Editing a nanobody against a plastocyanin-like domain

The target is a plastocyanin-like domain-containing protein, and the sequence used here may be just one domain of it. The binder is a 125-residue nanobody.

Target sequence: MYKGLLGAMIITAADRANPDDTPNDIDREFINLFMVFNENGEDEDEEGHLMHAINGTVFGNLPGLNMKKGDRVRWHFIGMGTEVDLHTPHWHGETVLHQGHRKDVVDLLPGTMTSADMTITNPGIWLYHCHVTDHITAGMIATYQVDE

Starting nanobody: DVQLVESGGGLVQPGGSLRLSCAASGRTLDGSENGWFRQAPGKAREFVVAIMGEITIGDAVSLEGRFTISRDNAKNTVYLQINSLRPEDTAVYYCASGTLTHPYNLSSAKGMNYWGQGTLVTVSS

Backbone model:
């Protein structure tokens, strides 16, 4: 099992951090790794054994994306893998501020990292997935849940 | 013309189990979000669980794992298995079908295009 913090370090400027080093402008942070995992063995690609995963999970099985209306959420993205690991994280139900722009999708390439800030306004259960079509159908899709 | 017909409701004792069915005609359920809502007397209609492709939508924690949805594409039918029934599960259960469209909430009735007439489940000792 791969954990999301295994390859992540989050660094916040001292005047923008709480005493425990969490950001003072954010209520929740999530770290999401978008990567295709090869389960076919070391050197072979066999049909149907590629896991198009978010934090090592597929087909809506990613737990822990829970928040409530009014939360200020920072999403951290890590892209890893090979050329098939071009990814576009996308949310239903909310937009993010990303690099000075209001977006509902962000770009993520292998070896890159980016962050996006979301203000939570809409209770419900929402889709969250890579917007590359064949990655969606291959399981790079999750939900996030917003409580009142 | 699209019809959703629920069946399987009835009177059941606490701790029992019930399987509700939703047979569809005029529309293939395979390519859509299909789910169950319920409305208890005097309460607003609430989301129970849904299925979309291979994805189950609904928090097993809030329902304590007692509600399981499944789909039989050959019969164009969606099922709701309810285990360990409790008096608070008493409600009219509605089958619903819709398409995934942004910005619709997966747990919202507003995202559902078609509804059944409902089947009553009564849990009493």
């Amino acid at each position: 099992m791969y954990k999301g913090l295994l390859g992540a370090m989050i660094i916040t400027a001292a005047d923008r951090a709480n005493p425990d080093d969490t950001p003072n402008d954010i209520d929740r942070e999530f770290i999401n790794l978008f990567m295709v995992f090869n389960e076919n063995g070391e050197d072979e690609d066999e049909e149907g054994h590629l896991m198009h995963a978010i934090n090592g999970t597929v087909f809506g099985n990613l737990p822990g994306l829970n928040m409530k209306k009014g939360d200020r959420v920072r999403w951290h993205f890590i892209g890893m893998g090979t050329e098939v690991d071009l990814h576009t994280p996308h949310w239903h139900g909310e937009t993010v501020l990303h690099q000075g722009h209001r977006k509902d999708v962000v770009d993520l390439l292998p070896g890159t990292m980016t962050s996006a800030d979301m203000t939570i306004t809409n209770p419900g259960i929402w889709l969250y997935h890579c917007h590359v079509t064949d990655h969606i159908t291959a399981g790079m899709i999750a939900t996030y849940q917003v409580d009142e | 013309d699209v019809q959703l017909v629920e069946s399987g409701g009835g009177l059941v004792q606490p701790g029992g189990s019930l399987r509700l069915s939703c047979a569809a005609s005029g529309r293939t359920l395979d390519g859509s979000e299909n789910g169950w809502f319920r409305q208890a007397p005097g309460k607003a209609r609430e989301f129970v669980v849904a299925i979309m492709g291979e994805i189950t939508i609904g928090d097993a924690v809030s329902l304590e794992g007692r509600f399981t949805i499944s789909r039989d594409n050959a019969k164009n039918t969606v099922y709701l298995q309810i285990n360990s029934l409790r008096p608070e599960d008493t409600a009219v259960y509605y089958c619903a079908s819709g398409t995934l469209t942004h910005p619709y909430n997966l747990s919202s009735a507003k995202g559902m295009n078609y509804w059944g007439q409902g089947t009553l489940v009564t849990v009493s000792s």

The site on the target takes in the strand residues G124 to L127 and I141 to T143, the helical residues I136 and T137, and the loop residues F59, G60, H92 and P123. Numbering runs sequentially along each chain and follows no antibody scheme. Nothing here has been measured at the bench: the structures and the effects on binding all come from a model. The starting nanobody, which the model cannot place on the target with confidence, is the first working design.

1. The first design changes I to M at position 55, in CDR2. The predicted outcome for engagement of the target is an improvement. With I55 the nanobody has no settled position, whereas M55 lies against target F59, G60, L127, I141 and T143. Methionine is about as large as isoleucine but unbranched and flexible, so it can probably reach between the target's loop and strands in a way the stiffer side chain cannot. This becomes the working design.

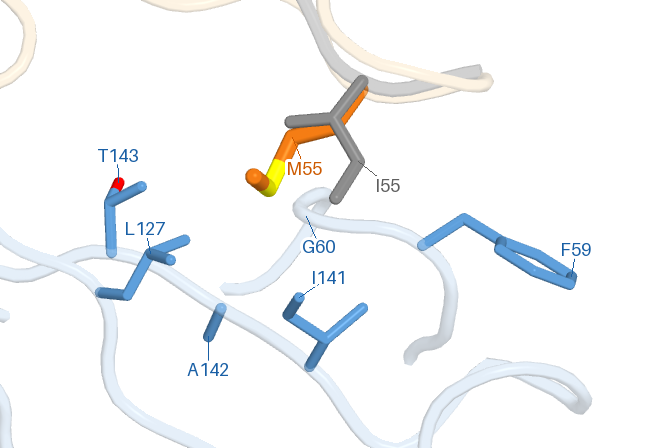
I to M at position 55 beside target F59, G60, L127, I141 and T143, with the old side chain gray, the new one orange and the target's residues blue. Throughout, dashed lines are the polar contacts of just the one model drawn; the text goes by what most predictions agree on, which may be fewer bonds.

2. This design changes I to L at position 57, in CDR2, and P to A at position 103, in CDR3. With these edits, predicted binding weakens. I57 rests on target I125, but L57 gives that up and only grazes target T143. Position 103 has no lasting contact as either residue, while the nanobody's N105 loses its hydrogen bond to the backbone of target I125. The shape of isoleucine may matter at 57, although the edits are not tested apart. Both are dropped.

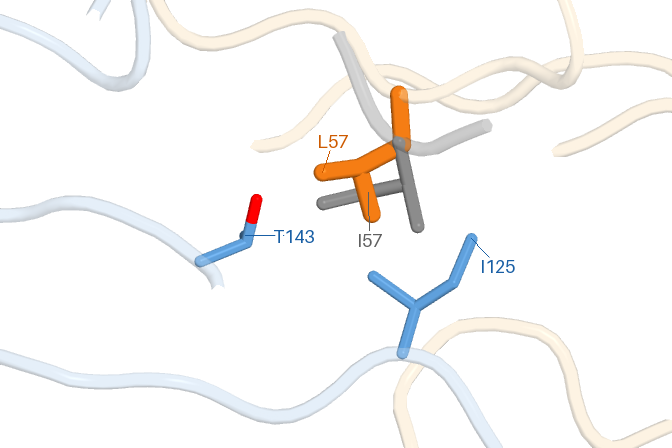
I to L at position 57, with target I125 and T143.

3. The edit here is M to V at position 55. The modelled interaction between the target and this variant suffers badly. Methionine's contacts, from target F59 across to T143, give way to a complex with no reliable arrangement. Valine is short and, like the original isoleucine, branches at the beta carbon. Taken together, the results suggest that this spot needs reach and flexibility as well as hydrophobicity. M55 stays.

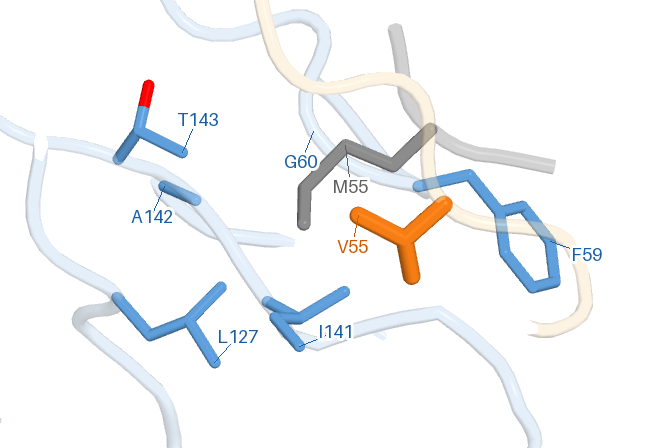
M to V at position 55, with target F59, G60, L127, I141 and T143.

4. Within CDR3, P to A at position 103 is paired with Y to Q at position 104. The computed result is better engagement of the target. A103 now brushes target W126, where proline made no steady contact, and Q104 skims target I125 as well as the W126 that tyrosine grazed. The firmer gain is next door, where the nanobody's H102 packs against target H90 and hydrogen bonds to it. Removing a rigid proline and a bulky ring may let the loop settle differently, but neither edit can take the credit alone. Both are carried forward.

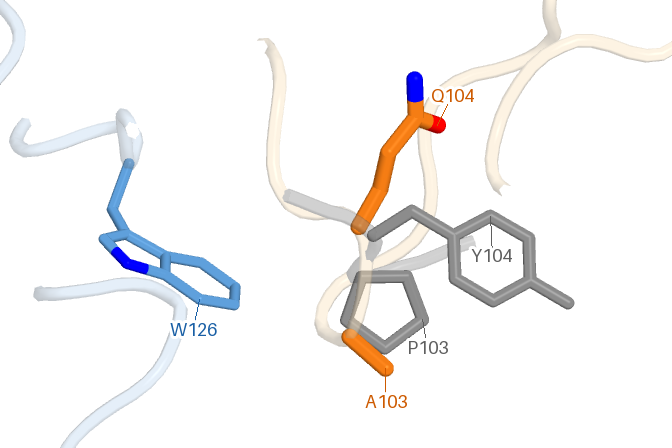
P to A at position 103 and Y to Q at position 104, with target W126.

5. Next come L to F at position 100 and S to Y at position 107, both in CDR3. With this pair, binding is predicted to weaken sharply. In the working design, L100 sits on target L127, and S107 lies against target I125 and hydrogen bonds to its backbone. The variant cannot be placed with confidence. Aromatic rings may be too bulky where the loop runs close to the target strand, though either edit could be responsible. The working design is unchanged.

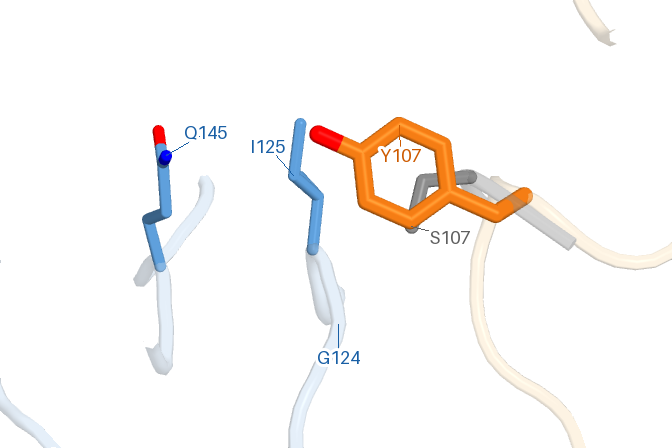
S to Y at position 107, with target G124, I125 and Q145.

6. This design takes G to L at position 53, in CDR2, and G to V at position 98, in CDR3. The predicted interaction with the target benefits. G53 has no persistent contact, but L53 reaches target F59, I136, T137 and I141, a largely nonpolar patch that suits an aliphatic side chain. Position 98 makes no steady contact before or after. Elsewhere, the backbone of the nanobody's A103 gains a hydrogen bond to target H92, while its H102 lets go of target H90. The new leucine packing is the likeliest source of the gain, though V98 could help by shaping CDR3. Both edits are kept.

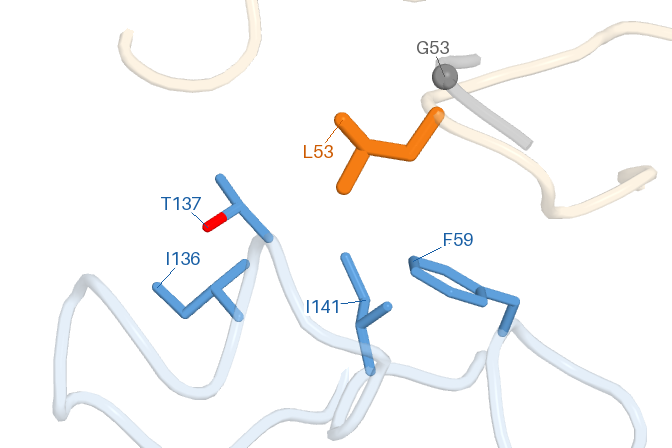
G to L at position 53, with target F59, I136, T137 and I141.

7. In CDR2, E to S at position 54 comes with I to G at position 57. The predicted outcome for engagement is a large loss. Beforehand, E54 leans on target F59 and I57 on target I125. Afterwards, the model finds no convincing placement. Both edits remove packing surface, and glycine also loosens the backbone. The result fits the earlier suggestion that I57 matters, without proving it. Neither edit is retained.

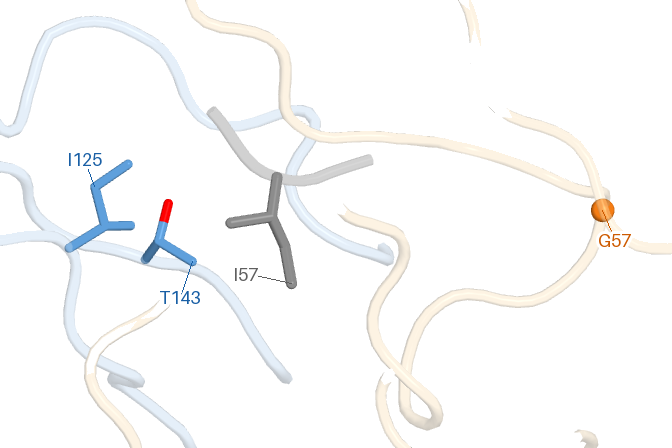
I to G at position 57, laid onto the working design's pose, with target I125 and T143.

8. The edits are G to N at position 31, in CDR1, and E to L at position 54. With them, modelled binding improves. N31 makes a glancing contact with target T137, which glycine did not, and L54 packs against target F59 just as glutamate did. The contacts change too little to explain much, but leucine is plausibly a better neighbor for a phenyl ring, since it has no charge to keep solvated. Both edits join the working design.

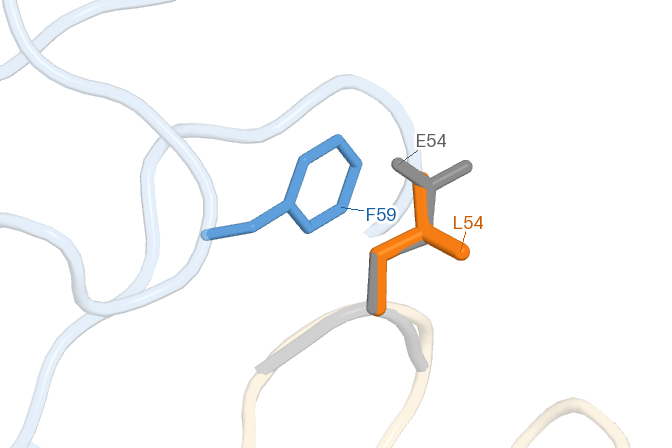
E to L at position 54, with target F59.

9. This design combines M to V at position 52, in CDR2, with S to I at position 107 and N to D at position 113, in CDR3. Its interaction with the target is predicted to benefit. M52 rests on target L127, whereas V52 only brushes L127 and I141. S107 by now just packs against target I125, and I107 extends that contact to target G124. Position 113 has no regular partner on the target either way. Added nonpolar cover of the strand is a reasonable explanation, though no edit is isolated. All three go forward.

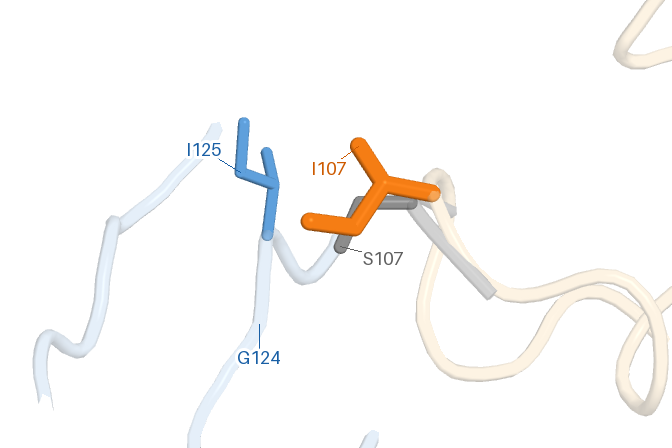
S to I at position 107, with target G124 and I125.

10. In CDR3, L to Y at position 100 accompanies L to I at position 106. The computed effect on engagement is a heavy loss. L100 lightly touches target H92, L127 and I136, while Y100 packs on I136 alone. L106 makes a main-chain hydrogen bond with the backbone of target I125 and lies across target I125, W126 and L127. I106 keeps the bond but loses W126. Moving the branch closer to the backbone may spoil the fit, or the fault may lie with another aromatic ring at 100. Both leucines stay.

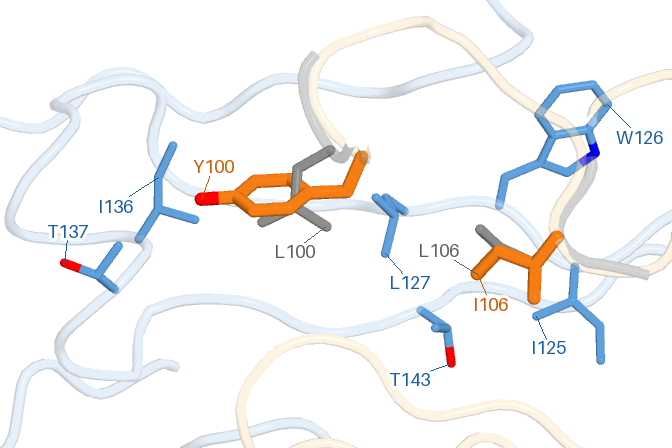
L to I at position 106 and L to Y at position 100, with target I125, W126, L127 and I136.

11. Here L to F at position 53 is combined with L to K at position 106. With these changes, expected binding weakens greatly. L53 had been nestled against target F59, I136 and I141, and L106 against the target strand, but the variant has no dependable pose. Lysine would bring a charge onto a nonpolar surface, and phenylalanine may not fit the space that leucine fills. The design is set aside.

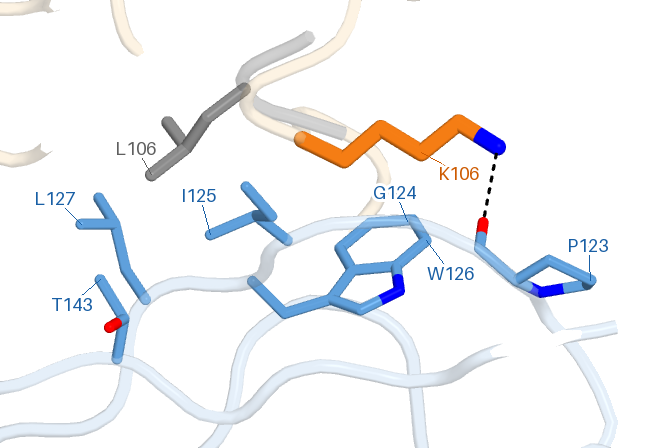
L to K at position 106, with target P123 to L127 and T143.

12. This design has L to S at position 100 and L to A at position 106. The modelled interaction suffers severely. L100's light contacts and L106's packing along target I125 to L127 are replaced by an uncertain placement. Alanine could in principle still make the backbone hydrogen bond, so the loss of nonpolar bulk, at one position or both, is the more likely cause. The working design stands.

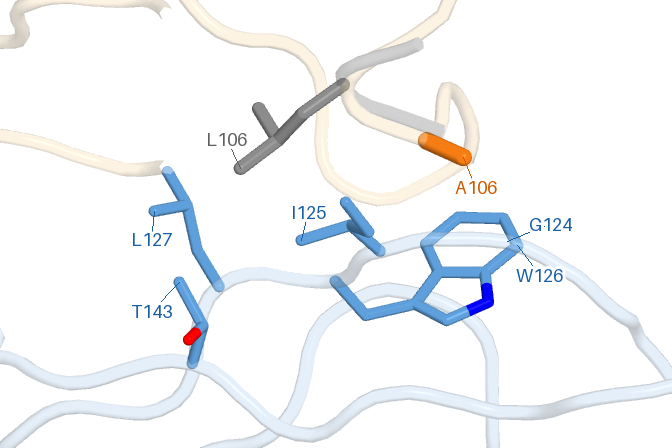
L to A at position 106, with target G124 to L127 and T143.

13. The next edits are L to R at position 53 and L to V at position 106. The outcome predicted for engagement is a steep loss. Both leucines cover hydrophobic target residues, around F59 and I125 respectively, and without them the model cannot settle on a complex. Arginine's charge would be costly to bury, and valine may be too short to span what L106 covers. Neither edit is kept.

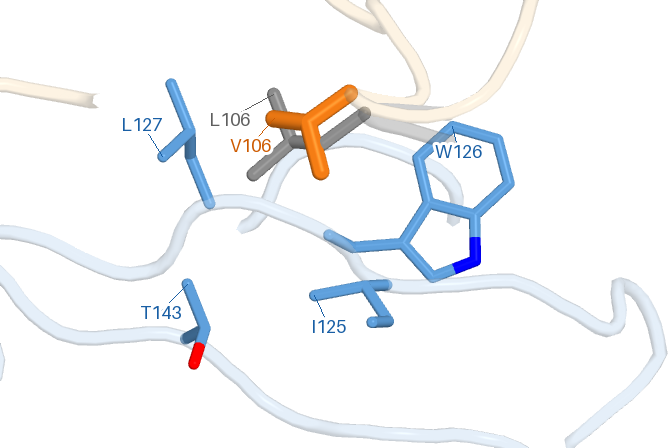
L to V at position 106, with target I125, W126, L127 and T143.

14. In CDR3, this design makes L to I at position 100, N to F at position 105 and L to K at position 106. With the three together, predicted binding falls a long way. In the working design, L100 and L106 sit as before, and N105 hydrogen bonds to the backbone of target P123 and I125 while packing against target G124 and W126. The variant yields no trustworthy pose. A phenyl ring cannot make those hydrogen bonds, and lysine again puts a charge at 106, so the share due to position 100 is unknown. All three are discarded.

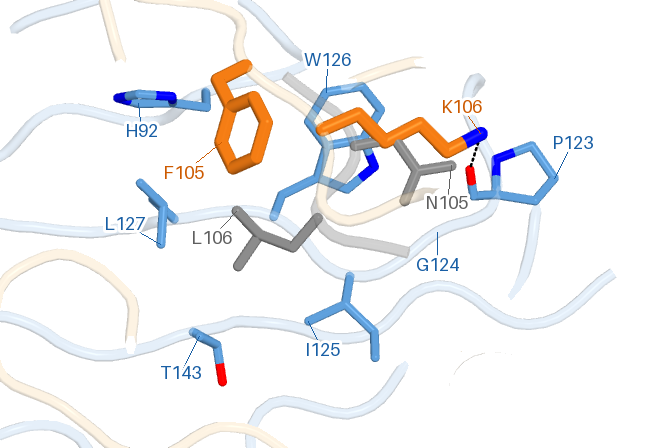
L to K at position 106 and N to F at position 105, with target H92, P123 to L127 and T143.

15. A to F at position 103 is tried with L to V at position 106. The computed interaction between the target and this variant suffers greatly. A103 meets target H92 through a backbone hydrogen bond and L106 lies along the target strand, but the edited nanobody has no well-defined position. A large ring at 103 might displace the loop, although a shortened side chain at 106 could be enough. The working design is retained.

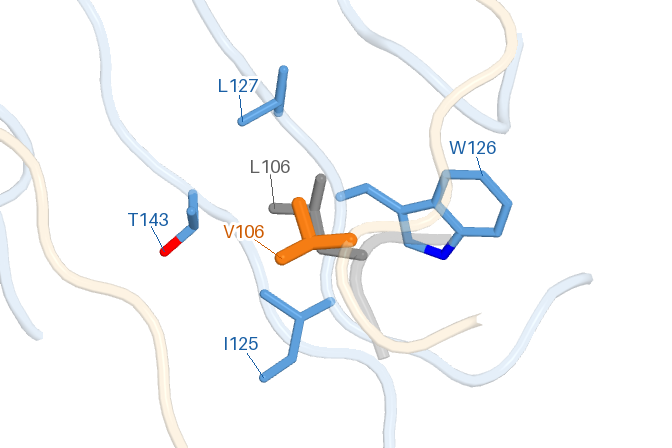
L to V at position 106, shown against target I125 to L127 and T143.

16. This design changes N to Q at position 31, Q to I at position 104 and N to I at position 105. The predicted outcome for engagement is a large loss. N31 only grazes target T137, and Q104 does likewise with target I125 and W126, whereas N105 is hydrogen bonded to the target backbone. After the edits, the model cannot place the nanobody reliably. Isoleucine has no polar group to replace the amide, which makes position 105 the main suspect, though it is not tested alone. None of the edits is adopted.

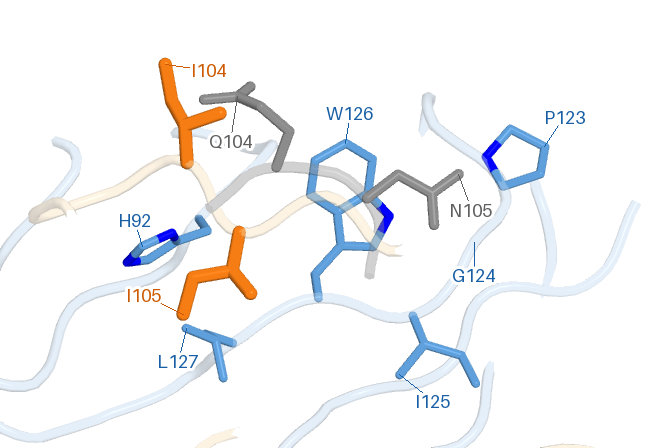
N to I at position 105 and Q to I at position 104, laid onto the working design's pose, with target H92 and P123 to L127.

The best design overall is design 9. It has a confidently modelled interface and is predicted to bind far better than the starting nanobody, from which it differs by N31, V52, L53, L54, M55, V98, A103, Q104, I107 and D113.

Final nanobody: DVQLVESGGGLVQPGGSLRLSCAASGRTLDNSENGWFRQAPGKAREFVVAIVLLMTIGDAVSLEGRFTISRDNAKNTVYLQINSLRPEDTAVYYCASVTLTHAQNLISAKGMDYWGQGTLVTVSS

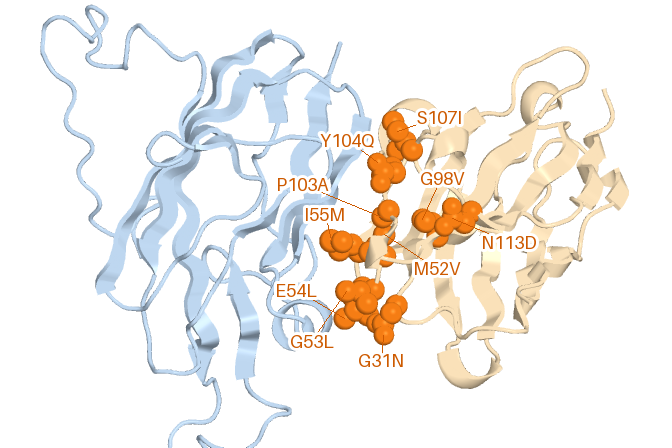
The whole final complex, with the target pale blue, the nanobody pale orange and the side chains that differ from the start as orange spheres.

Against this target, the predictions favor a hydrophobic CDR2 beside a CDR3 that hydrogen bonds to the target backbone. The clearest preference, and the only one tested by single edits, is for long, flexible methionine at 55, which ends up against target F59, G60, I141, A142 and T143. Around it, the favored side chains are aliphatic: leucine at 53 on target F59, I136 and I141, leucine at 54 on target F59, and isoleucine at 57 on target I125.

In CDR3, the predictions favor a small residue at 103, whose backbone bonds to target H92, and asparagine at 105, whose amide bonds to the backbone of target P123 and I125. Leucine at 106 pairs main chain to main chain with target I125 and covers I125 to L127, while isoleucine at 107 covers target G124 and I125. Every design that replaces the nanobody's L100, N105 or L106 is predicted to bind far worse, always with other edits present, so these are best left alone. The predictions argue most directly against beta-branched residues at 55. More tentatively, they argue against charge at 53 or 106, aromatic rings at 53, 100, 103 or 107, nonpolar residues at 105, and trimming or reshaping the side chains at 57 and 106.